Target, an HPr family phosphocarrier protein from Victivallis: MMAEELVKKIVTVSNVRGLHARPAAELSKLASGFQAEVTLEREDQQESPADCRSIMGLLMMAAGKNTRLRLCAVGPDAEEAARQICAYFESGFGENE

Starting antibody Fv, with each chain numbered sequentially: VH: EVQLVESGGGLVQPDGSLRLSCAVSGYTFGLFDIMNWIRQTPGKGLEWVASVNGEGYTSYNPSVKGRITISRDGSKNTFYLQMNSLRAEDTAVYYCAKLFVDDSYIALDVWGQGTLVTVSS VL: DIQLTQSPSSLSASVGDRVTITCRASKSSSVLGSIGFNWYQQKPGRAPKLLIYAASNLESGVPSRFSGSGSGTDFTLTISSLQPEDFATYYCQQDTADGLTFGQGTKVEIK

In silico complex, binder last:
């Protein structure tokens, strides 16, 4: 059993279309490649965090451009999971508009 | 061309177990798909039971949590519903149905024909 | 949690009649609202079939006498001129983060 890591970050949605179906599906696939549990929660709301593996959970956050999200990753590979997911946000989900 | 075929239904005693299968043909289950089990009774109509996505993330209706498990095989083209500690209220027709997720719509676009589960006392 | 209530629960109508079925959500889901709101048609002994997706769009093969409208908490299915094959039960459905929610159904019967 590997030691668990805990990582907390703030990520911001930077693309015009926001966290829509394509980036939500790609995030779900990316997150599923790690053992860590990664959650996202809108900074401006006190709602239940969304699991990054859940396409529907991600979509229901309604995270449009400039939305700030608290990222929490817990698990043996949490630092790498957070790094890759943060990088995906920073890329604007490949849609820099 | 896409077909979903349920099997494994039948008569079972209270507290019994049953495993339902959903075989997918004519389609490769992908990134934008979520498989669902939906059940139907005359008294409650259509009720969502469980979901699994292409990467194995599962969700459950609270009414069945702890007794029912959804899974998929390694080929990702057969899905299962393991039902344990069955009760009379679990008597229903069980459908598997594919939810397609897109920016234009999110809907159950393909349904199986259903398999009947009867829990008799 | 979003709950869907259809009105009426059942109706009797004649061929050629205009039929209107409403579906009310207990709260608005502006997030998935219209794109996650759907109508299904079910005939006795058959599985449901997708009829209207994203509140207002006809699924392939669905006759133009069917139409859907609405947003927010209030959605409507209309059949402009009822045909013999339209006698069925109709369900509204909303996608949510926690799963799928269905209305209780509206049975359309021969008068």
């Amino acid at each position: 059993m590997m030691a668990e890591e805990l990582v907390k970050k703030i990520v911001t949605v930077s693309n015009v279309r926001g966290l829509h179906a394509r980036p939500a599906a790609e995030l779900s696939k990316l997150a599923s490649g790690f053992q860590a549990e990664v959650t996202l929660e809108r900074e401006d709301q006190q709602e239940s965090p969304a699991d990054c593996r859940s396409i529907m959970g991600l979509l229901m956050m309604a995270a449009g451009k400039n939305t700030r999200l608290r990222l929490c990753a817990v698990g043996p590979d949490a630092e790498e999971a957070a790094r890759q997911i943060c990088a995906y946000f920073e890329s604007g989900f490949g849609e820099n508009e | 061309e896409v077909q979903l075929v349920e099997s494994g239904g039948g008569l079972v005693q209270p507290d019994g177990s049953l495993r339902l299968s959903c075989a997918v043909s004519g389609y490769t289950f992908g990134l934008f798909d979520i498989m669902n089990w939906i059940r139907q009774t005359p008294g409650k109509g259509l009720e969502w039971v469980a979901s699994v996505n292409g990467e194995g993330y599962t969700s459950y209706n609270p009414s069945v949590k702890g007794r029912i498990t959804i899974s998929r095989d390694g080929s990702k083209n057969t899905f299962y519903l393991q039902m344990n500690s069955l009760r009379a209220e679990d008597t229903a027709v069980y459908y598997c149905a594919k939810l397609f997720v897109d920016d234009s719509y999110i809907a159950l676009d393909v349904w199986g024909q259903g398999t009947l589960v009867t829990v008799s006392s | 949690d979003i709950q869907l209530t259809q009105s009426p629960s059942s109706l009797s109508a004649s061929v050629g009649d205009r039929v209107t079925i409403t579906c009310r959500a207990s709260k608005s889901s502006s997030v998935l609202g219209s794109i996650g709101f759907n109508w299904y048609q079910q005939k006795p002994g058959r599985a449901p079939k997708l009829l209207i997706y994203a509140a207002s769009n006809l699924e392939s093969g669905v006759p133009s006498r069917f139409s859907g409208s609405g947003s927010g908490t209030d959605f409507t299915l209309t059949i402009s001129s009822l045909q013999p094959e339209d006698f069925a039960t109709y369900y509204c459905q909303q996608d949510t983060a926690d799963g799928l929610t269905f209305g209780q159904g509206t049975k359309v019967e021969i008068k």

The target site comprises helical residues A21, R22, A25, S28, K29, S32, I55, M56, G57, L59 and M60, and loop residues R17, H20, D51, R53, S54 and A62. At the start, the heavy chain covers most of it, while the light chain meets M60 and A62. All structures are modelled, and every effect on binding is predicted from those models rather than measured.

Trial 1 changes E to S at heavy position 55, in CDR-H2, and scores above the starting design. The glutamate lies against target K29 and S32, whereas the serine touches target S28 and hydrogen-bonds to it in place of heavy N53. Heavy I34 and V101 also gain contact with target M56 and I55, respectively, suggesting that the shorter side chain allows a closer fit. This design becomes the running best.

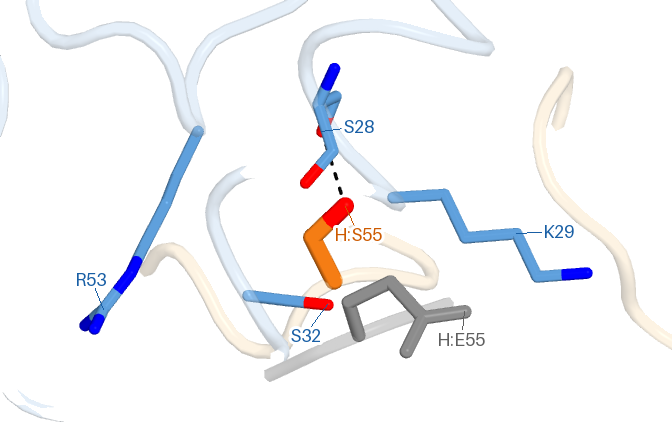
Heavy E to S at position 55 with target S28, K29, S32 and R53; the old side chain is gray, the new one orange and the target residues blue. Only one of the repeated predictions is pictured each time, with dashes for its possible hydrogen bonds; the description keeps to bonds found in a majority of the models.

Trial 2 combines L to Q at heavy position 31, in CDR-H1, with N to W at heavy position 53, in CDR-H2, and scores far below the running best. The leucine rests on target A25 and K29, and the asparagine hydrogen-bonds to the backbone of target R53. The variant cannot be placed reliably, so lost nonpolar contact and added bulk remain possible, unseparated causes.

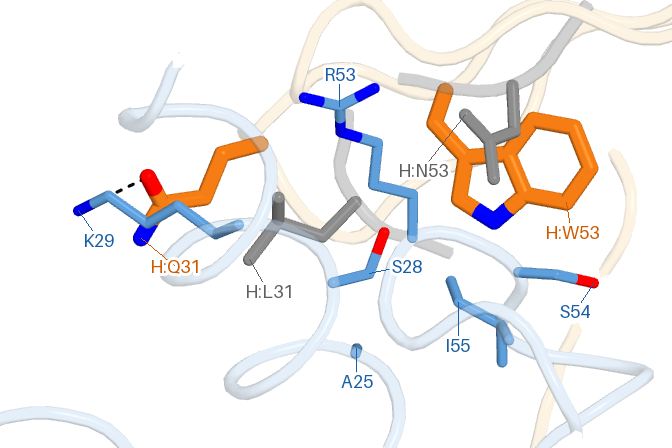
Heavy L to Q at position 31 and N to W at position 53, with target A25, S28, K29, R53, S54 and I55.

In trial 3, D to S at heavy position 103, in CDR-H3, is predicted to destabilize the complex greatly. The aspartate forms a salt bridge with target R17, hydrogen-bonds to H20 and the A21 backbone, and lies against both of the latter residues. Serine manages only a hydrogen bond to R17. New hydrogen bonds from CDR-H2 apparently cannot make up for the missing carboxylate.

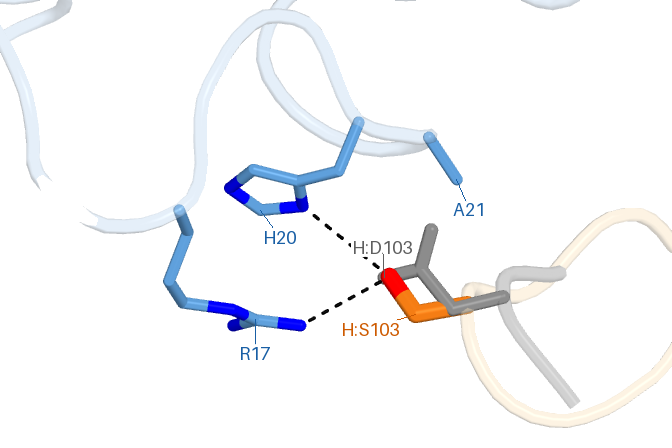
Heavy D to S at position 103, with target R17, H20 and A21.

Trial 4, I to W at heavy position 106 in CDR-H3, is expected to hurt badly. Isoleucine contacts target M56, and tryptophan reaches L59 as well. Heavy L99 and light D95 also meet M56, but heavy D103 no longer packs against target A21. The large ring may disturb the seating of the loop, although the added contacts leave the size of the penalty unexplained.

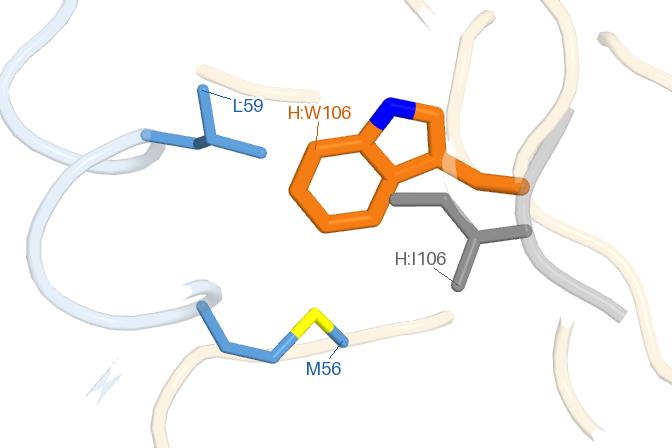
Heavy I to W at position 106, with target M56 and L59.

Trial 5 changes D to F at heavy position 103 and scores far below the running best. The ring lies against target R17 and H20, but supplies neither the salt bridge nor the hydrogen bonds of the aspartate. Together with the serine result, this suggests that the site needs a negatively charged hydrogen-bond acceptor.

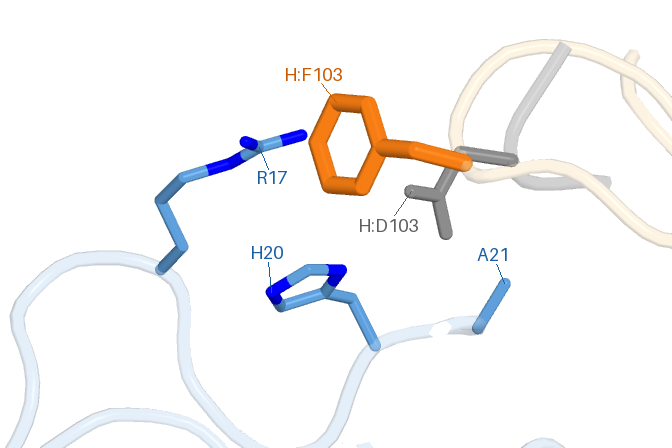
Heavy D to F at position 103, with target R17, H20 and A21.

In trial 6, V to E at light position 31, in CDR-L1, is predicted to destabilize the complex severely. Valine sits on target M60 and A62, while the glutamate variant has no dependable binding pose. Pressing a charge against these nonpolar residues probably costs hydration with little in return.

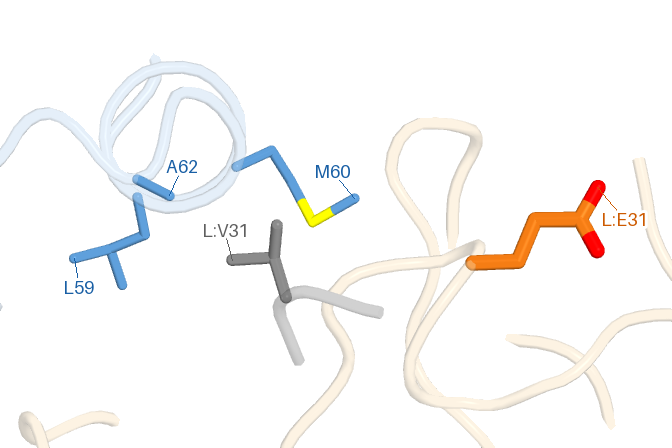
Light V to E at position 31, laid onto the earlier design's pose, with target L59, M60 and A62.

Trial 7, Y to F at heavy position 57 in CDR-H2, scores about level with the running best. Both rings lie along target D51, R53 and S54, so the hydroxyl appears dispensable. Heavy V101 loses contact with target I55 at no evident net cost, and the tyrosine is retained.

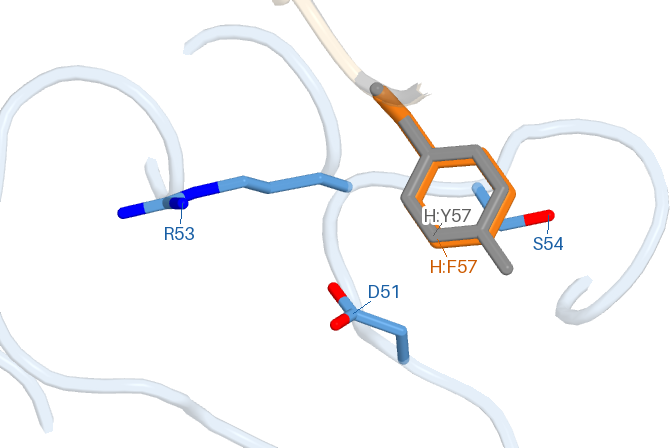
Heavy Y to F at position 57, with target D51, R53 and S54.

Trial 8 pairs I to F at heavy position 34, in CDR-H1, with N to I at heavy position 53, and is expected to hurt substantially. The mutations enlarge a side chain that touches target I55 and M56 and remove the amide that bonds to the target R53 backbone. No trustworthy pose emerges, and this trial alone cannot apportion the loss.

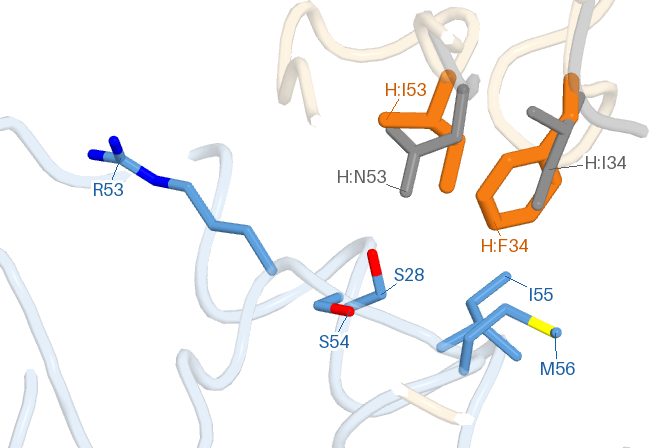
Heavy I to F at position 34 and N to I at position 53, with target S28, R53, S54, I55 and M56.

In trial 9, S to T at light position 29, in CDR-L1, is predicted to make little difference. Serine only grazes target M60, and threonine makes no consistent contact, as fits a peripheral position. Light L32 gains target L59, while light V31 loses A62 and heavy I34 loses M56. The serine stays.

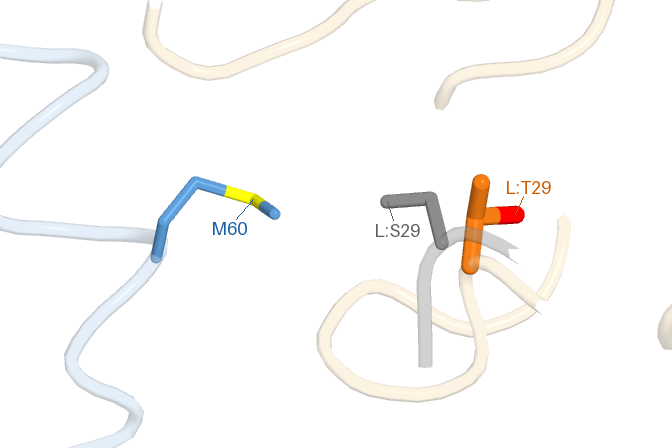
Light S to T at position 29, with target M60.

Trial 10 introduces S to Y at heavy position 55 and V to L at heavy position 101, in CDR-H3, and scores below the running best. Tyrosine leans on target K29 and gives up the hydrogen bond to S28, which heavy N53 regains. Leucine keeps the valine's contact with target I55 but loses M56, as does heavy I34. The larger residues may loosen the fit, though neither is tested alone.

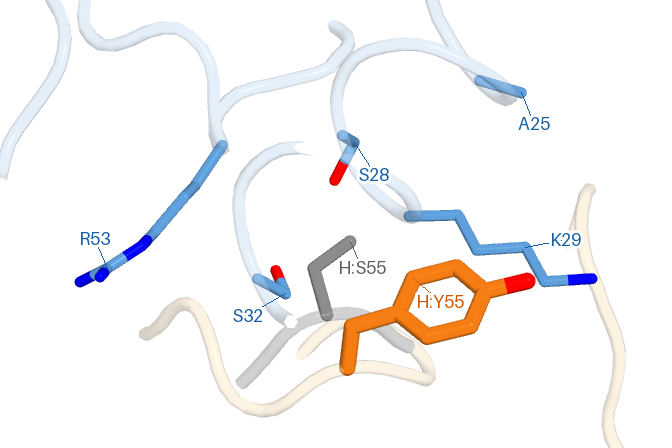
Heavy S to Y at position 55, with target A25, S28, K29, S32 and R53.

Trial 11 makes I to F at heavy position 34 on its own and scores far below the running best. Isoleucine fits against target I55 and M56, but with phenylalanine the placement of the antibody is again uncertain. The ring is probably too bulky here. This mutation could account for the loss in trial 8, leaving the effect of isoleucine at heavy position 53 unknown.

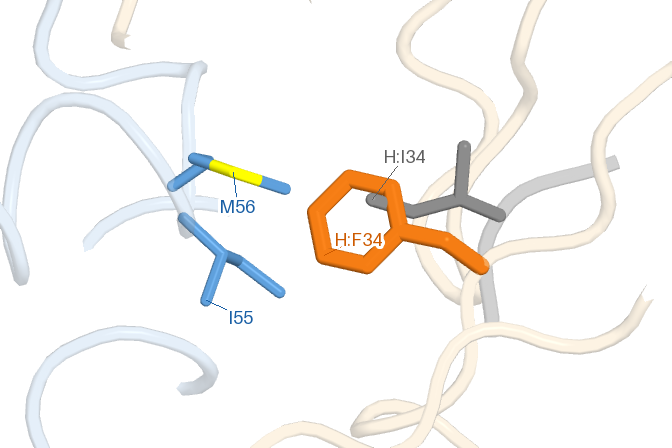
Heavy I to F at position 34, with target I55 and M56.

In trial 12, V to Y at light position 31 is expected to be roughly neutral. Tyrosine keeps the contact with target A62 and trades M60 for L59. Set beside the glutamate result, this suggests that the position tolerates extra size more readily than negative charge. The valine is kept.

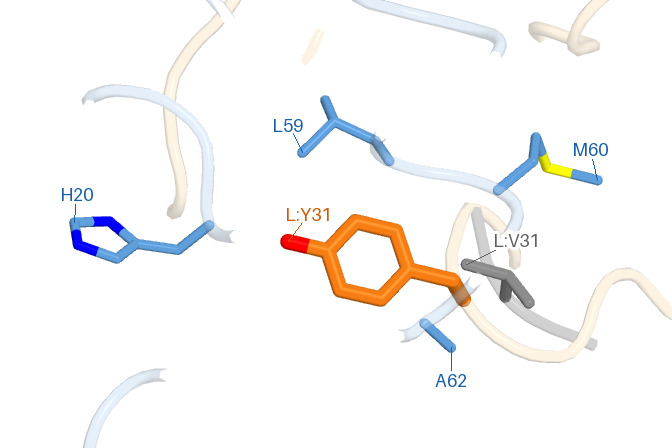
Light V to Y at position 31, with target H20, L59, M60 and A62.

Trial 13 combines L to P at heavy position 31 with D to S at heavy position 103 and is predicted to destabilize the complex strongly. It replaces the leucine on target A25 and K29 and the carboxylate at target R17 and H20, and gives no reliable pose. Proline may distort CDR-H1, but the serine alone already carries a large penalty.

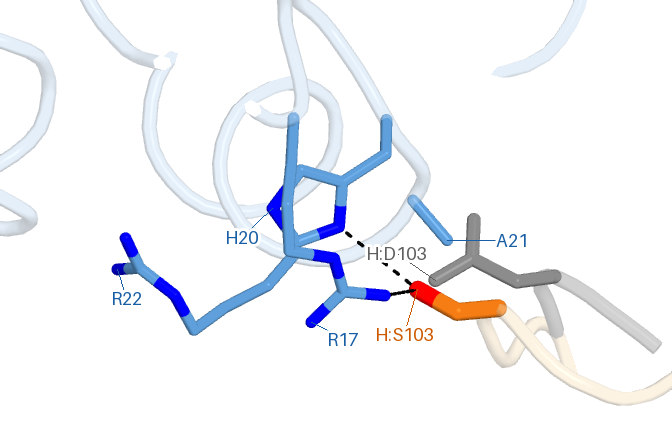
Heavy D to S at position 103, with target R17, H20, A21 and R22.

Trial 14 joins N to Q at heavy position 53 with L to F at light position 32, in CDR-L1, and is predicted to stabilize the complex. Where asparagine bonds to the target R53 backbone, the longer glutamine touches target S54 and hydrogen-bonds to it and to the I55 backbone. Phenylalanine keeps the leucine's contacts with target M56 and M60 and adds L59, covering more of this nonpolar patch. Heavy S55 loses its hydrogen bond to target S28. Either mutation or both may supply the gain, and the pair is carried into the new running best.

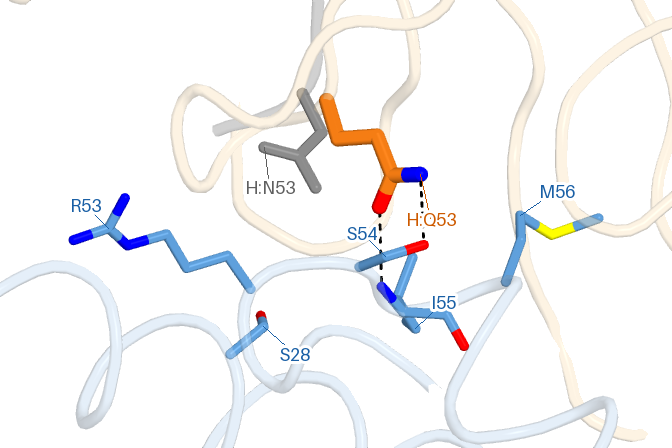
Heavy N to Q at position 53, with target S28, R53, S54, I55 and M56.

In trial 15, L to W at heavy position 31 is expected to hurt. Tryptophan adds target E26 to the leucine's contacts with A25 and K29. However, heavy Q53 exchanges its hydrogen bond to target S54 for bonds to S28 and the R53 backbone, while heavy S55 and V101 lose their packing on target S28 and I55. The ring may shift the neighboring loops into a poorer fit, and the leucine is retained.

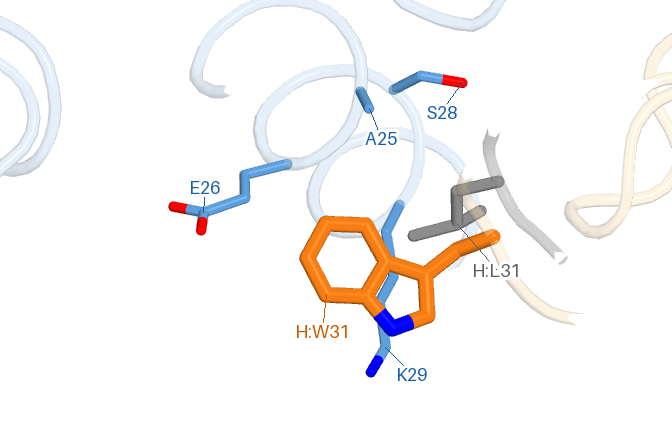
Heavy L to W at position 31, with target A25, E26, S28 and K29.

The best design overall comes from trial 14 and carries E to S at heavy position 55, N to Q at heavy position 53 and L to F at light position 32. It scores far above the start, and its interface is predicted with confidence.

Final sequences: VH: EVQLVESGGGLVQPDGSLRLSCAVSGYTFGLFDIMNWIRQTPGKGLEWVASVQGSGYTSYNPSVKGRITISRDGSKNTFYLQMNSLRAEDTAVYYCAKLFVDDSYIALDVWGQGTLVTVSS VL: DIQLTQSPSSLSASVGDRVTITCRASKSSSVFGSIGFNWYQQKPGRAPKLLIYAASNLESGVPSRFSGSGSGTDFTLTISSLQPEDFATYYCQQDTADGLTFGQGTKVEIK

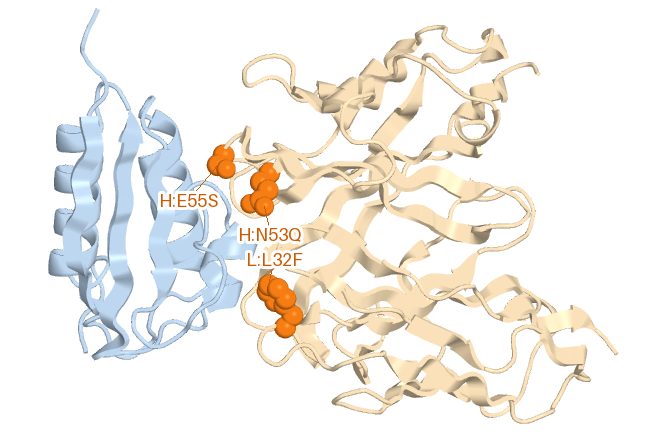
The whole final complex, with the target pale blue, the binder pale orange and the side chains that differ from the start as orange spheres.

The predictions favor a binder that presents a carboxylate, heavy D103, to target R17, H20 and A21, and covers target I55, M56, L59 and M60 with nonpolar side chains. On that patch they favor aliphatic residues at heavy positions 34, 101 and 106, with room for aromatic rings at light positions 31 and 32. Along target S28 and D51 to I55, the preferred combination is a small polar residue at heavy position 55, a glutamine at 53 and either tyrosine or phenylalanine at 57. Heavy L31 and F32 cover the helix around target A25. The mutations predicted to be worth avoiding are serine or phenylalanine at heavy position 103, negative charge at light position 31, and bulky rings at heavy positions 31, 34 and 106, even where they add contacts.